Scientist: The most distinctive residue of this site is a tryptophan, the very last residue of the target. That target is EspC, an excreted virulence factor of the type VII (ESX) family, from Microbacteriaceae. The binder is a nanobody, and residues are counted straight along each chain.
Target sequence: MTDVLADRCEQLRQTVLELTQAVIESLGAPAKLSRVVPMISQIRSVVYLGADGIDDPAYIAWVRGAAANLDRMEEAALAGDAKATHAAFADQQSGVALLGTACAGKPGW
Starting nanobody sequence: QVQLQESGGGLVQPGGSLRLSCAASGSASGEPMQGWYRQPPGKQREWVATIIGGNFKIYADSVKGRFAISRDNAKNTVYLQMNDLKPEDTAVYYCNAYDSDDDSWGQGTQVTVSS

This is the structural model for those sequences.
Amino acid sequence: MTDVLADRCEQLRQTVLELTQAVIESLGAPAKLSRVVPMISQIRSVVYLGADGIDDPAYIAWVRGAAANLDRMEEAALAGDAKATHAAFADQQSGVALLGTACAGKPGW
Amino acid sequence: QVQLQESGGGLVQPGGSLRLSCAASGSASGEPMQGWYRQPPGKQREWVATIIGGNFKIYADSVKGRFAISRDNAKNTVYLQMNDLKPEDTAVYYCNAYDSDDDSWGQGTQVTVSS
């Protein structure tokens, strides 16, 4: 199979699940932000693969802004700022939460 | 601005089931995530479940396998199916779009699990 988007979504699935939980829980327990940084690195490695072979407009749009958004989220997490970490995660232009739309219909999504 | 209304709470016996509904109005189609939260008596509000997009679902450990979140995009409604209910699930349940401001929370719906 040559569905490049499905491959990217599979690579991201578990990390996005764990990141979502850590980001949400950090609002009540900021110590959970220490889990966020390694997961950002995992997502960043997939962002580096770019959108070659992918025609989905949502994924293409997400990946264009993702590196800057991941930097913003990491900076907030290192500063212990759970609200800013969450805001970066849920950003409607480039946030990791947009993968729910970009990967919709792929296995596990 | 998204307006959220919870419904479907009630009194059930342990092991029972309820389905909560969260009707959204306004620009809910732009929201990448929506969730359910609960406030047990005398405790702080705690996260229960989140849905990202239409079908990517994440649960708090205490409800995994018992609760199921879902979304009906045609009705702008998010559901929480609660099965195998336990007394510790007793709480006021709230839905929220990912907007974290406290003044965006509704009145909630009471769920009471008692013998």
């Amino acid at each position: 199979m040559t569905d490049v988007l499905a491959d990217r979504c599979e690579q991201l699935r578990q990390t996005v699940l764990e990141l979502t939980q850590a980001v949400i829980e950090s609002l009540g327990a900021p110590a959970k932000l220490s889990r966020v940084v390694p997961m950002i690195s995992q997502i960043r490695s997939v962002v580096y693969l770019g959108a070659d072979g992918i025609d989905d407009p949502a994924y293409i749009a997400w990946v264009r802004g993702a590196a800057a958004n991941l930097d913003r989220m990491e900076e907030a997490a290192l500063a212990g700022d759970a609200k800013a970490t969450h805001a970066a995660f849920a950003d409607q232009q480039s946030g990791v939460a947009l993968l729910g739309t970009a990967c919709a219909g792929k296995p596990g999504w | 601005q998204v307006q959220l209304q919870e419904s479907g709470g009630g009194l059930v016996q342990p092991g029972g089931s309820l389905r909560l509904s969260c009707a959204a109005s306004g620009s809910a189609s732009g929201e990448p995530m929506q969730g359910w939260y609960r406030q047990p008596p005398g405790k702080q509000r705690e996260w229960v479940a989140t849905i990202i997009g239409g079908n990517f679902k994440i649960y708090a450990d205490s409800v995994k396998g018992r609760f199921a979140i879902s979304r009906d995009n045609a009705k702008n409604t998010v559901y929480l199916q609660m099965n195998d209910l336990k007394p510790e699930d007793t709480a006021v349940y709230y839905c929220n779009a990912y907007d974290s401001d406290d003044d965006s929370w509704g009145q909630g719906t009471q769920v009471t699990v008692s013998s």
What does the starting nanobody do around that tryptophan, W109?

Colleague: Bear in mind that the structures and every shift in binding here are computed, not measured. In the model, binder N55 hydrogen-bonds through its side chain to the backbone of target W109, and binder F56 rests against target V16, L17 and W109. Both belong to CDR2, as do I52, which sits against target T20, F89 and A97, and I58, against L17 and T20. CDR1 adds P32 and M33, and CDR3 adds Y98, next to target H86. This design is the first reference.

Scientist: The first step is P32->T + G53->L, one substitution in CDR1 and one in CDR2. How does it fare?

Colleague: It ranks worse than the reference, which stays. P32 lies against target Q92 and A97, whereas T32 only grazes A90 and Q92. L53 makes slight contacts, much as G53 does. N55 also loses its bond to W109. Threonine's smaller nonpolar surface may contribute, but the pair can't be separated.

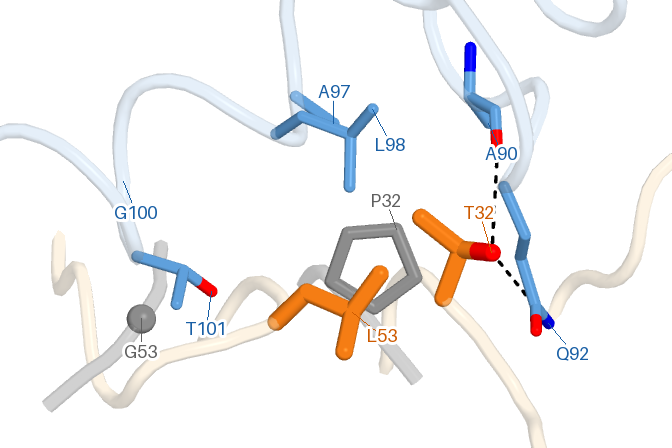
P32->T and G53->L near target A90, Q92, A97 and T101, with the old side chains in gray, the new ones in orange and the target's residues in blue. Dashes in these pictures mark polar contacts in a single prediction; some don't hold up in repeat predictions, and the text doesn't count them.

Scientist: Next is N55->L, at the residue bonded to W109's backbone. What happens?

Colleague: It is much less likely to bind, by the model, so N55 stays in the reference. L55 merely brushes W109, and the hydrogen bond is gone. Leucine's side chain cannot form one, which probably explains much of the loss.

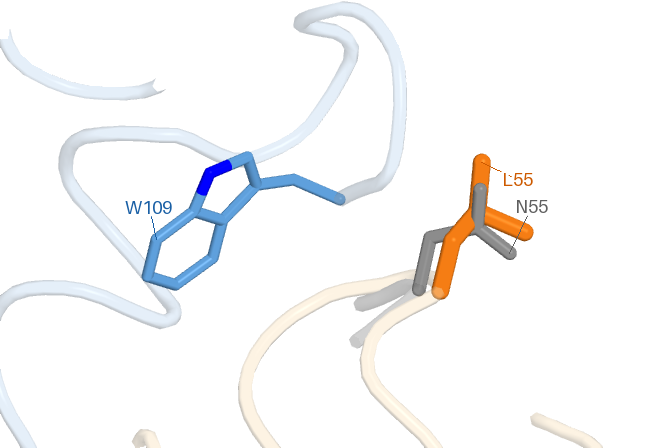
N55->L beside target W109.

Scientist: Now I52->T + F56->Y, both in CDR2. What does the model say?

Colleague: The pair is computed to be strongly unfavorable, and neither substitution is kept. T52 has no lasting contact with the target, where I52 touches T20, F89 and A97. Y56 keeps W109 but leaves V16 and L17. G54's backbone gains a hydrogen bond to target T101, while N55 loses its own to W109. Threonine is smaller and more polar than isoleucine, a likely handicap here, though the shares of the two are unknown.

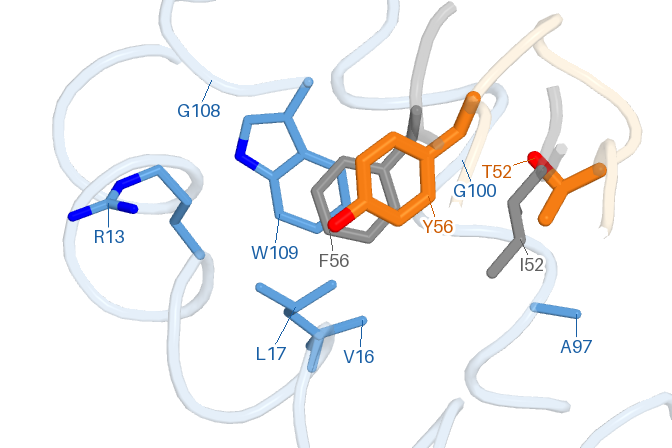
I52->T and F56->Y near target V16, L17, A97 and W109.

Scientist: The following step is E31->I + N55->I, starting again from the unchanged reference. Outcome?

Colleague: Predicted to be highly deleterious; the reference holds. Position 31, in CDR1, only skims target Q92 before and after. I55 still rests on W109 but drops the hydrogen bond. Since N55->L alone also falls far, the lost bond is the likelier cause, though this step doesn't isolate it.

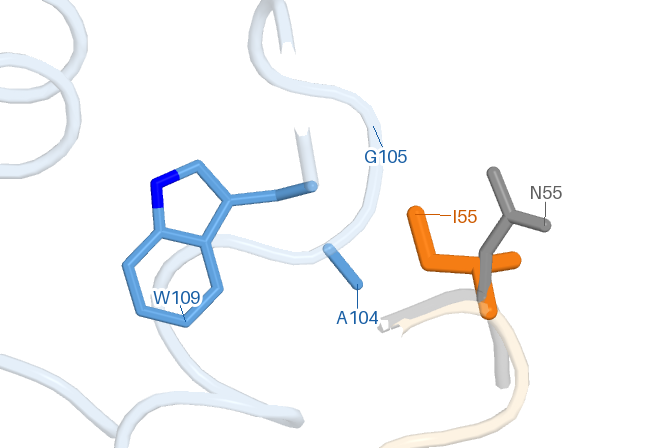
N55->I near target A104, G105 and W109.

Scientist: What about F56->Y by itself?

Colleague: It ranks far worse, and F56 remains. Y56 still touches L17 and W109 and even gains a hydrogen bond to L17's backbone, but it gives up V16. Elsewhere, P32 loses A97. Tyrosine's added polar hydroxyl may suit this largely nonpolar patch poorly, yet the contacts don't account for so large a drop.

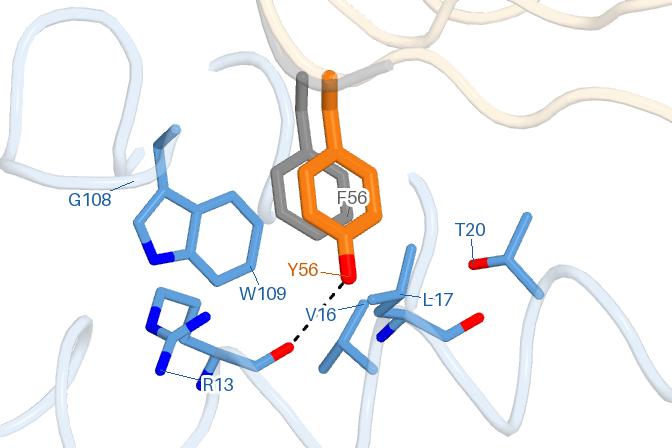
F56->Y near target V16, L17 and W109.

Scientist: T50->G comes next, in CDR2, where T50 leans on target I24. Does it help or hurt?

Colleague: It is less likely to bind, by the model, and is not carried forward. G50 hardly reaches I24, as expected of a residue without a side chain. The nanobody also settles into a different pose, so that one contact may not be the whole story.

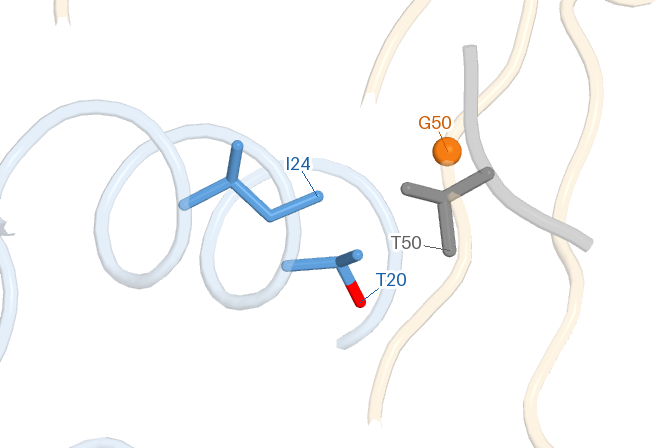
T50->G near target T20 and I24.

Scientist: And F56->D, which puts an acid where the phenylalanine sits?

Colleague: Computed to be very unfavorable, so the reference is unchanged. The model can't place this complex reliably, leaving no new contacts to interpret. A small, charged side chain is presumably a poor stand-in for an aromatic ring beside V16, L17 and W109.

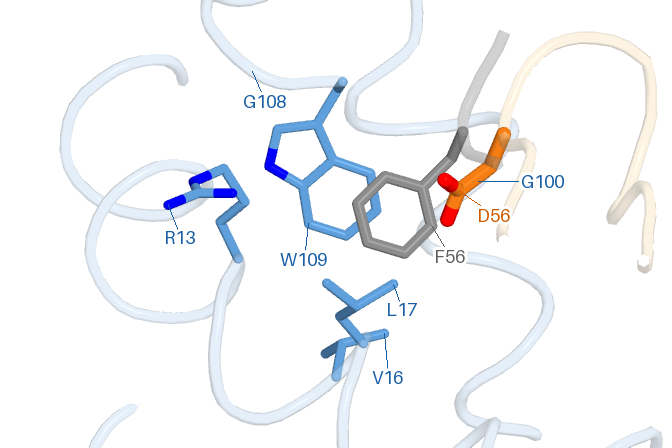
F56->D near target R13, V16, L17 and W109.

Scientist: Then I52->Y + Y98->F, joining CDR2 and CDR3. Where does that land?

Colleague: Far below the reference in the predicted ranking, so both original residues stay. Y52 trades T20, F89 and A97 for V16 and W109. F98 keeps H86 and adds F89 and A97. The whole pose shifts, and N55 loses its bond to W109. Tyrosine's bulk may be too much for isoleucine's place, but the pair leaves that open.

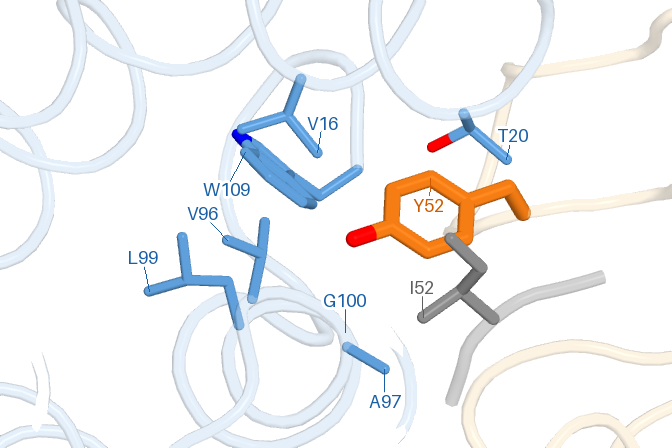
I52->Y near target V16, T20, A97 and W109.

Scientist: The next pair is T50->L + N55->V. How does it do?

Colleague: It is predicted to be strongly deleterious, and the reference stands. L50 keeps I24, but V55 has no stable contact with the target, so both the hydrogen bond and the packing at W109 vanish. Valine's side chain cannot hydrogen-bond, which fits the loss, although L50 can't be ruled out as a contributor.

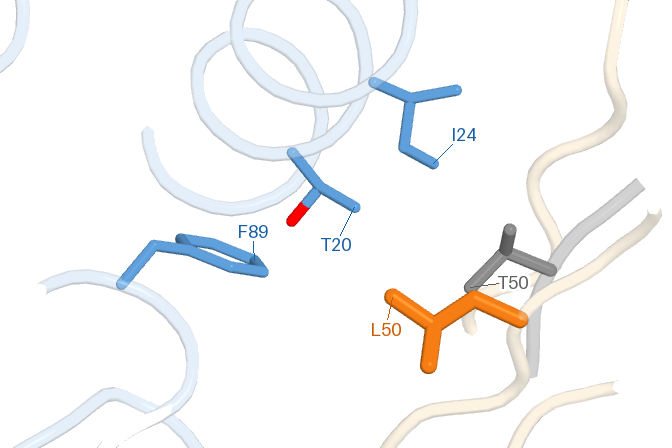
T50->L near target T20, I24 and F89.

Scientist: G30->A is a small substitution in CDR1. Does it register?

Colleague: It is predicted to be neutral, and the reference keeps G30. The glycine only skims target Q92, and A30 makes no lasting contact. W47, a framework residue, lets go of target E25. With so little contact at position 30, there is probably not much to lose.

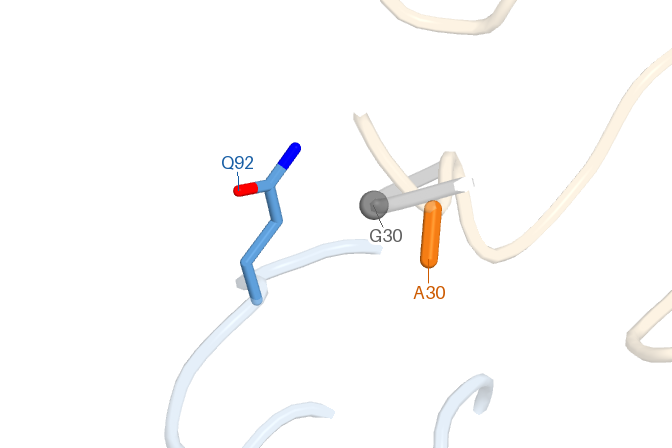
G30->A near target Q92.

Scientist: Next, I58->V, which shortens a CDR2 side chain lying on L17 and T20. Result?

Colleague: It ranks far better, and I58->V is carried forward into a new reference. V58 holds T20 and exchanges L17 for Q21. Nearby, D61 gains a hydrogen bond to Q21 and M33 reaches A97, while P32 gives A97 up. Valine stays nonpolar but is smaller, so it may simply fit better; the contacts only partly explain so large a gain.

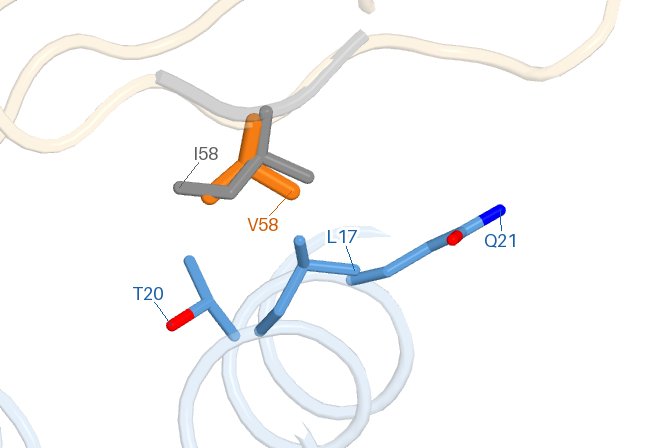
I58->V near target L17, T20 and Q21.

Scientist: On that V58 reference, the step is F56->I + Y98->T. What follows?

Colleague: It is computed to be unfavorable, and V58 continues with F56 and Y98. I56 keeps L17 and W109 but loses V16; T98 keeps H86 but loses A90. The hydrogen bonds from N55 to W109 and from D61 to Q21 both go, while Y59's backbone gains one to Q21. Isoleucine is nonpolar but not aromatic, which may matter beside W109. The pair hides which substitution costs more.

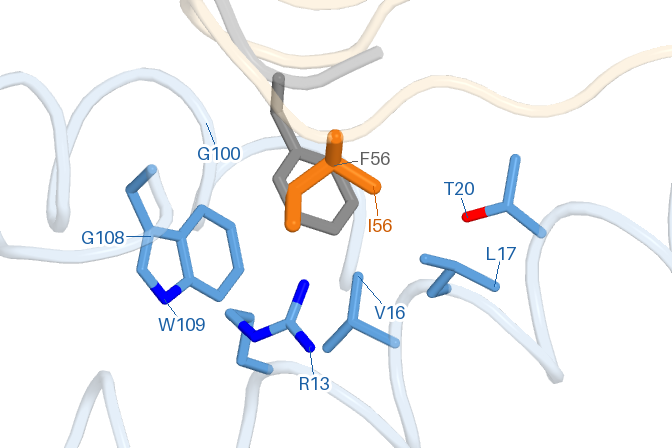
F56->I near target V16, L17, T20 and W109.

Scientist: I52->S + G53->L is next, two neighbors in CDR2. And the verdict?

Colleague: Much less likely to bind, by the model; the V58 reference remains. S52 has no lasting contact with the target, and L53 just skims A97, G100 and T101. N55 loses W109 altogether. Serine is small and polar, probably a weak replacement for isoleucine here, though L53 may share the blame.

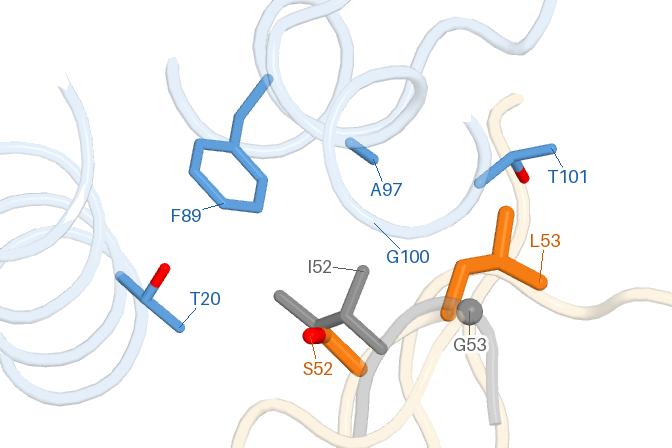
I52->S and G53->L near target F89, A97, G100 and T101.

Scientist: What of E31->R + F56->D, which changes charge at two positions?

Colleague: It ranks far worse, so neither is adopted. D56 forms a salt bridge with target R13 and keeps L17, but loses V16 and W109. R31 only grazes Q92. P32 picks up A97, G100 and T101, while I52 drops F89 and A97. The new charge pair apparently doesn't make up for the nonpolar contact lost, with R31's part unresolved.

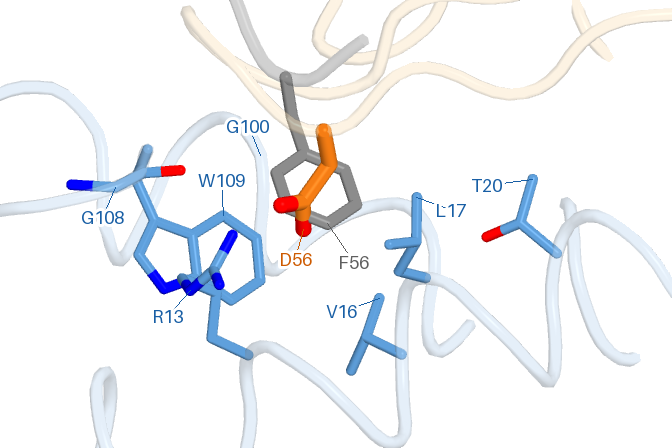
F56->D near target R13, V16, L17 and W109.

Scientist: Now M33->V + I52->F, across CDR1 and CDR2. How does the model rate it?

Colleague: As highly deleterious, by prediction, so M33 and I52 stay. V33 barely meets A97, where M33 covers I24, F89, A90 and A97. F52 keeps T20 and F89 and swaps A97 for G100. Valine is shorter than methionine, which could explain its lost reach; the cost of F52 can't be read separately.

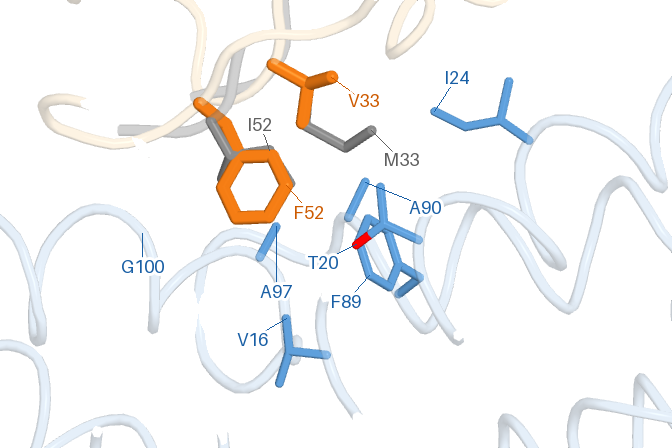
M33->V and I52->F near target I24, F89, A90 and A97.

Scientist: The next step is Y98->A + D99->N, side by side in CDR3. What changes?

Colleague: It is predicted to be beneficial, and both substitutions join V58 in a new reference. A98 only skims H86 and A90, but N99 now rests on Q92. G53 gains a backbone-to-backbone hydrogen bond with A97. N55 turns from W109's backbone to G100's and touches A104. Uncharged asparagine may suit polar Q92 better than aspartate does, but the two substitutions can't be credited separately.

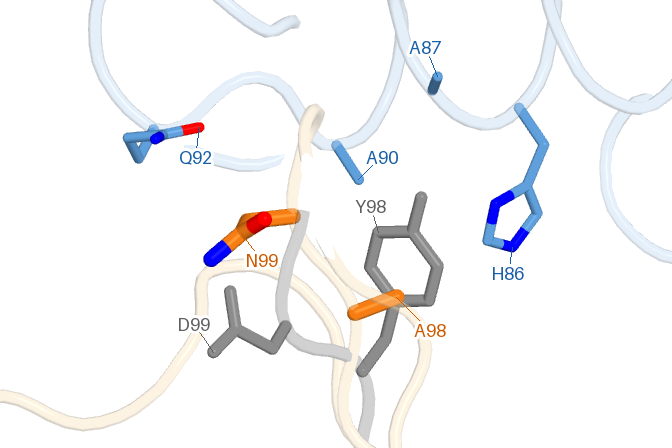
Y98->A and D99->N near target H86, A87, A90 and Q92.

Scientist: From there, G54->L + N55->S. Does the new reference hold?

Colleague: It holds; the pair is computed to be strongly unfavorable. Position 54 has no lasting contact with the target before or after. S55 hydrogen-bonds to W109's backbone instead of G100's and loses A104, and G53's bond with A97 disappears. Serine can still hydrogen-bond but is smaller, so lost reach is a possible reason, not a proven one.

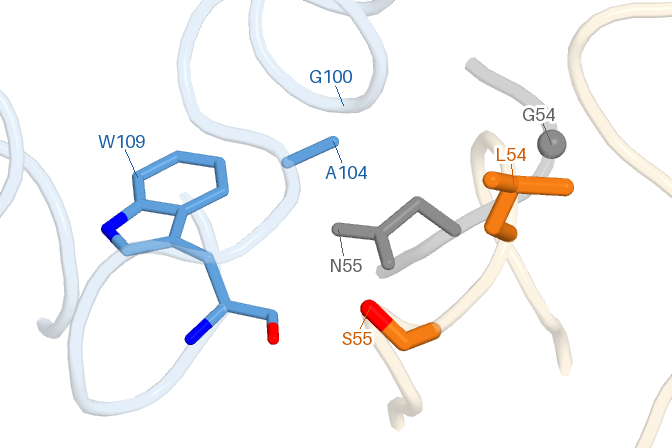
G54->L and N55->S near target G100, A104 and W109.

Scientist: And I52->N, alone, on the same reference?

Colleague: It ranks far worse, and I52 stays. N52 gains a hydrogen bond to A97's backbone but loses F89. G53 also drops its backbone hydrogen bonds to A97 and T101. A polar side chain is probably a poor match for the nonpolar surface that isoleucine covers.

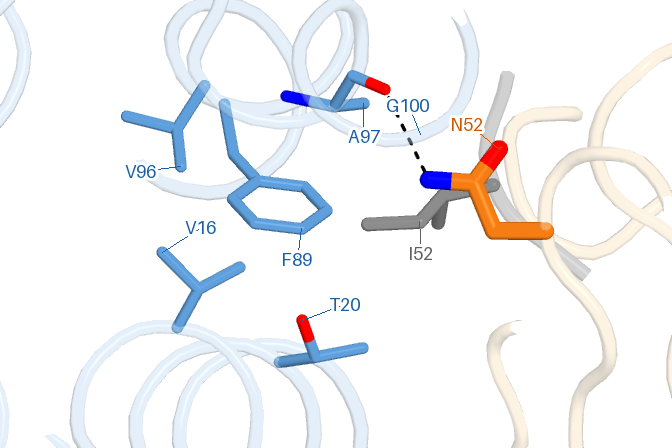
I52->N near target T20, F89, A97 and G100.

Scientist: So which design is best overall, and what does it carry?

Colleague: The reference with I58->V, Y98->A and D99->N, which ranks far better than the starting nanobody, by the model.
Final nanobody sequence: QVQLQESGGGLVQPGGSLRLSCAASGSASGEPMQGWYRQPPGKQREWVATIIGGNFKVYADSVKGRFAISRDNAKNTVYLQMNDLKPEDTAVYYCNAANSDDDSWGQGTQVTVSS

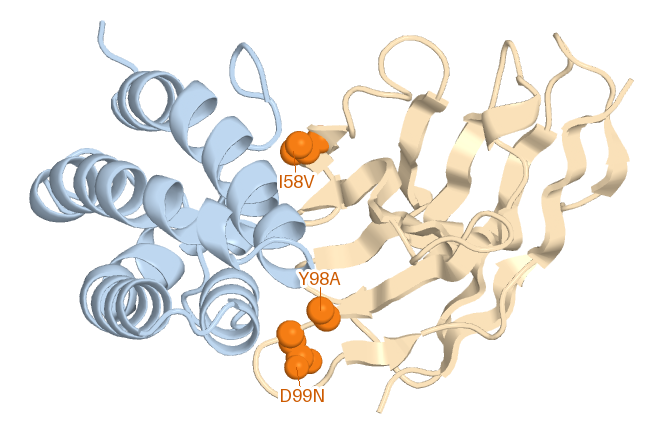
The whole final complex, with the target in pale blue, the binder in pale orange and the side chains that differ from the start as orange spheres.

Scientist: What does this target want from a binder, then?

Colleague: The predictions favor a nonpolar CDR2 core with one well-placed polar residue. At position 56 they favor phenylalanine against V16, L17 and W109: tyrosine and aspartate each fail alone, and isoleucine does worse in a pair. At 52 they favor isoleucine against F89 and A97. Asparagine fails there alone; threonine, serine, tyrosine and phenylalanine all fail in pairs, so their own costs are less certain.

Position 55 wants asparagine, hydrogen-bonding to the backbone of W109 or G100. Leucine fails alone, and isoleucine, valine and serine fail in company. At 58, valine is clearly preferred to isoleucine. At 50, threonine beats glycine, while leucine remains untested alone.

In CDR1, M33 covers I24, H86, F89 and A90, and valine there loses most of that reach, though only in a pair. In CDR3, alanine at 98 with asparagine at 99 is favored as a set, next to S100 and D101, which hydrogen-bond to Q92. What to avoid is polar or charged side chains at 52 and 56, and nonpolar ones at 55, even when a new hydrogen bond or salt bridge seems to offer compensation.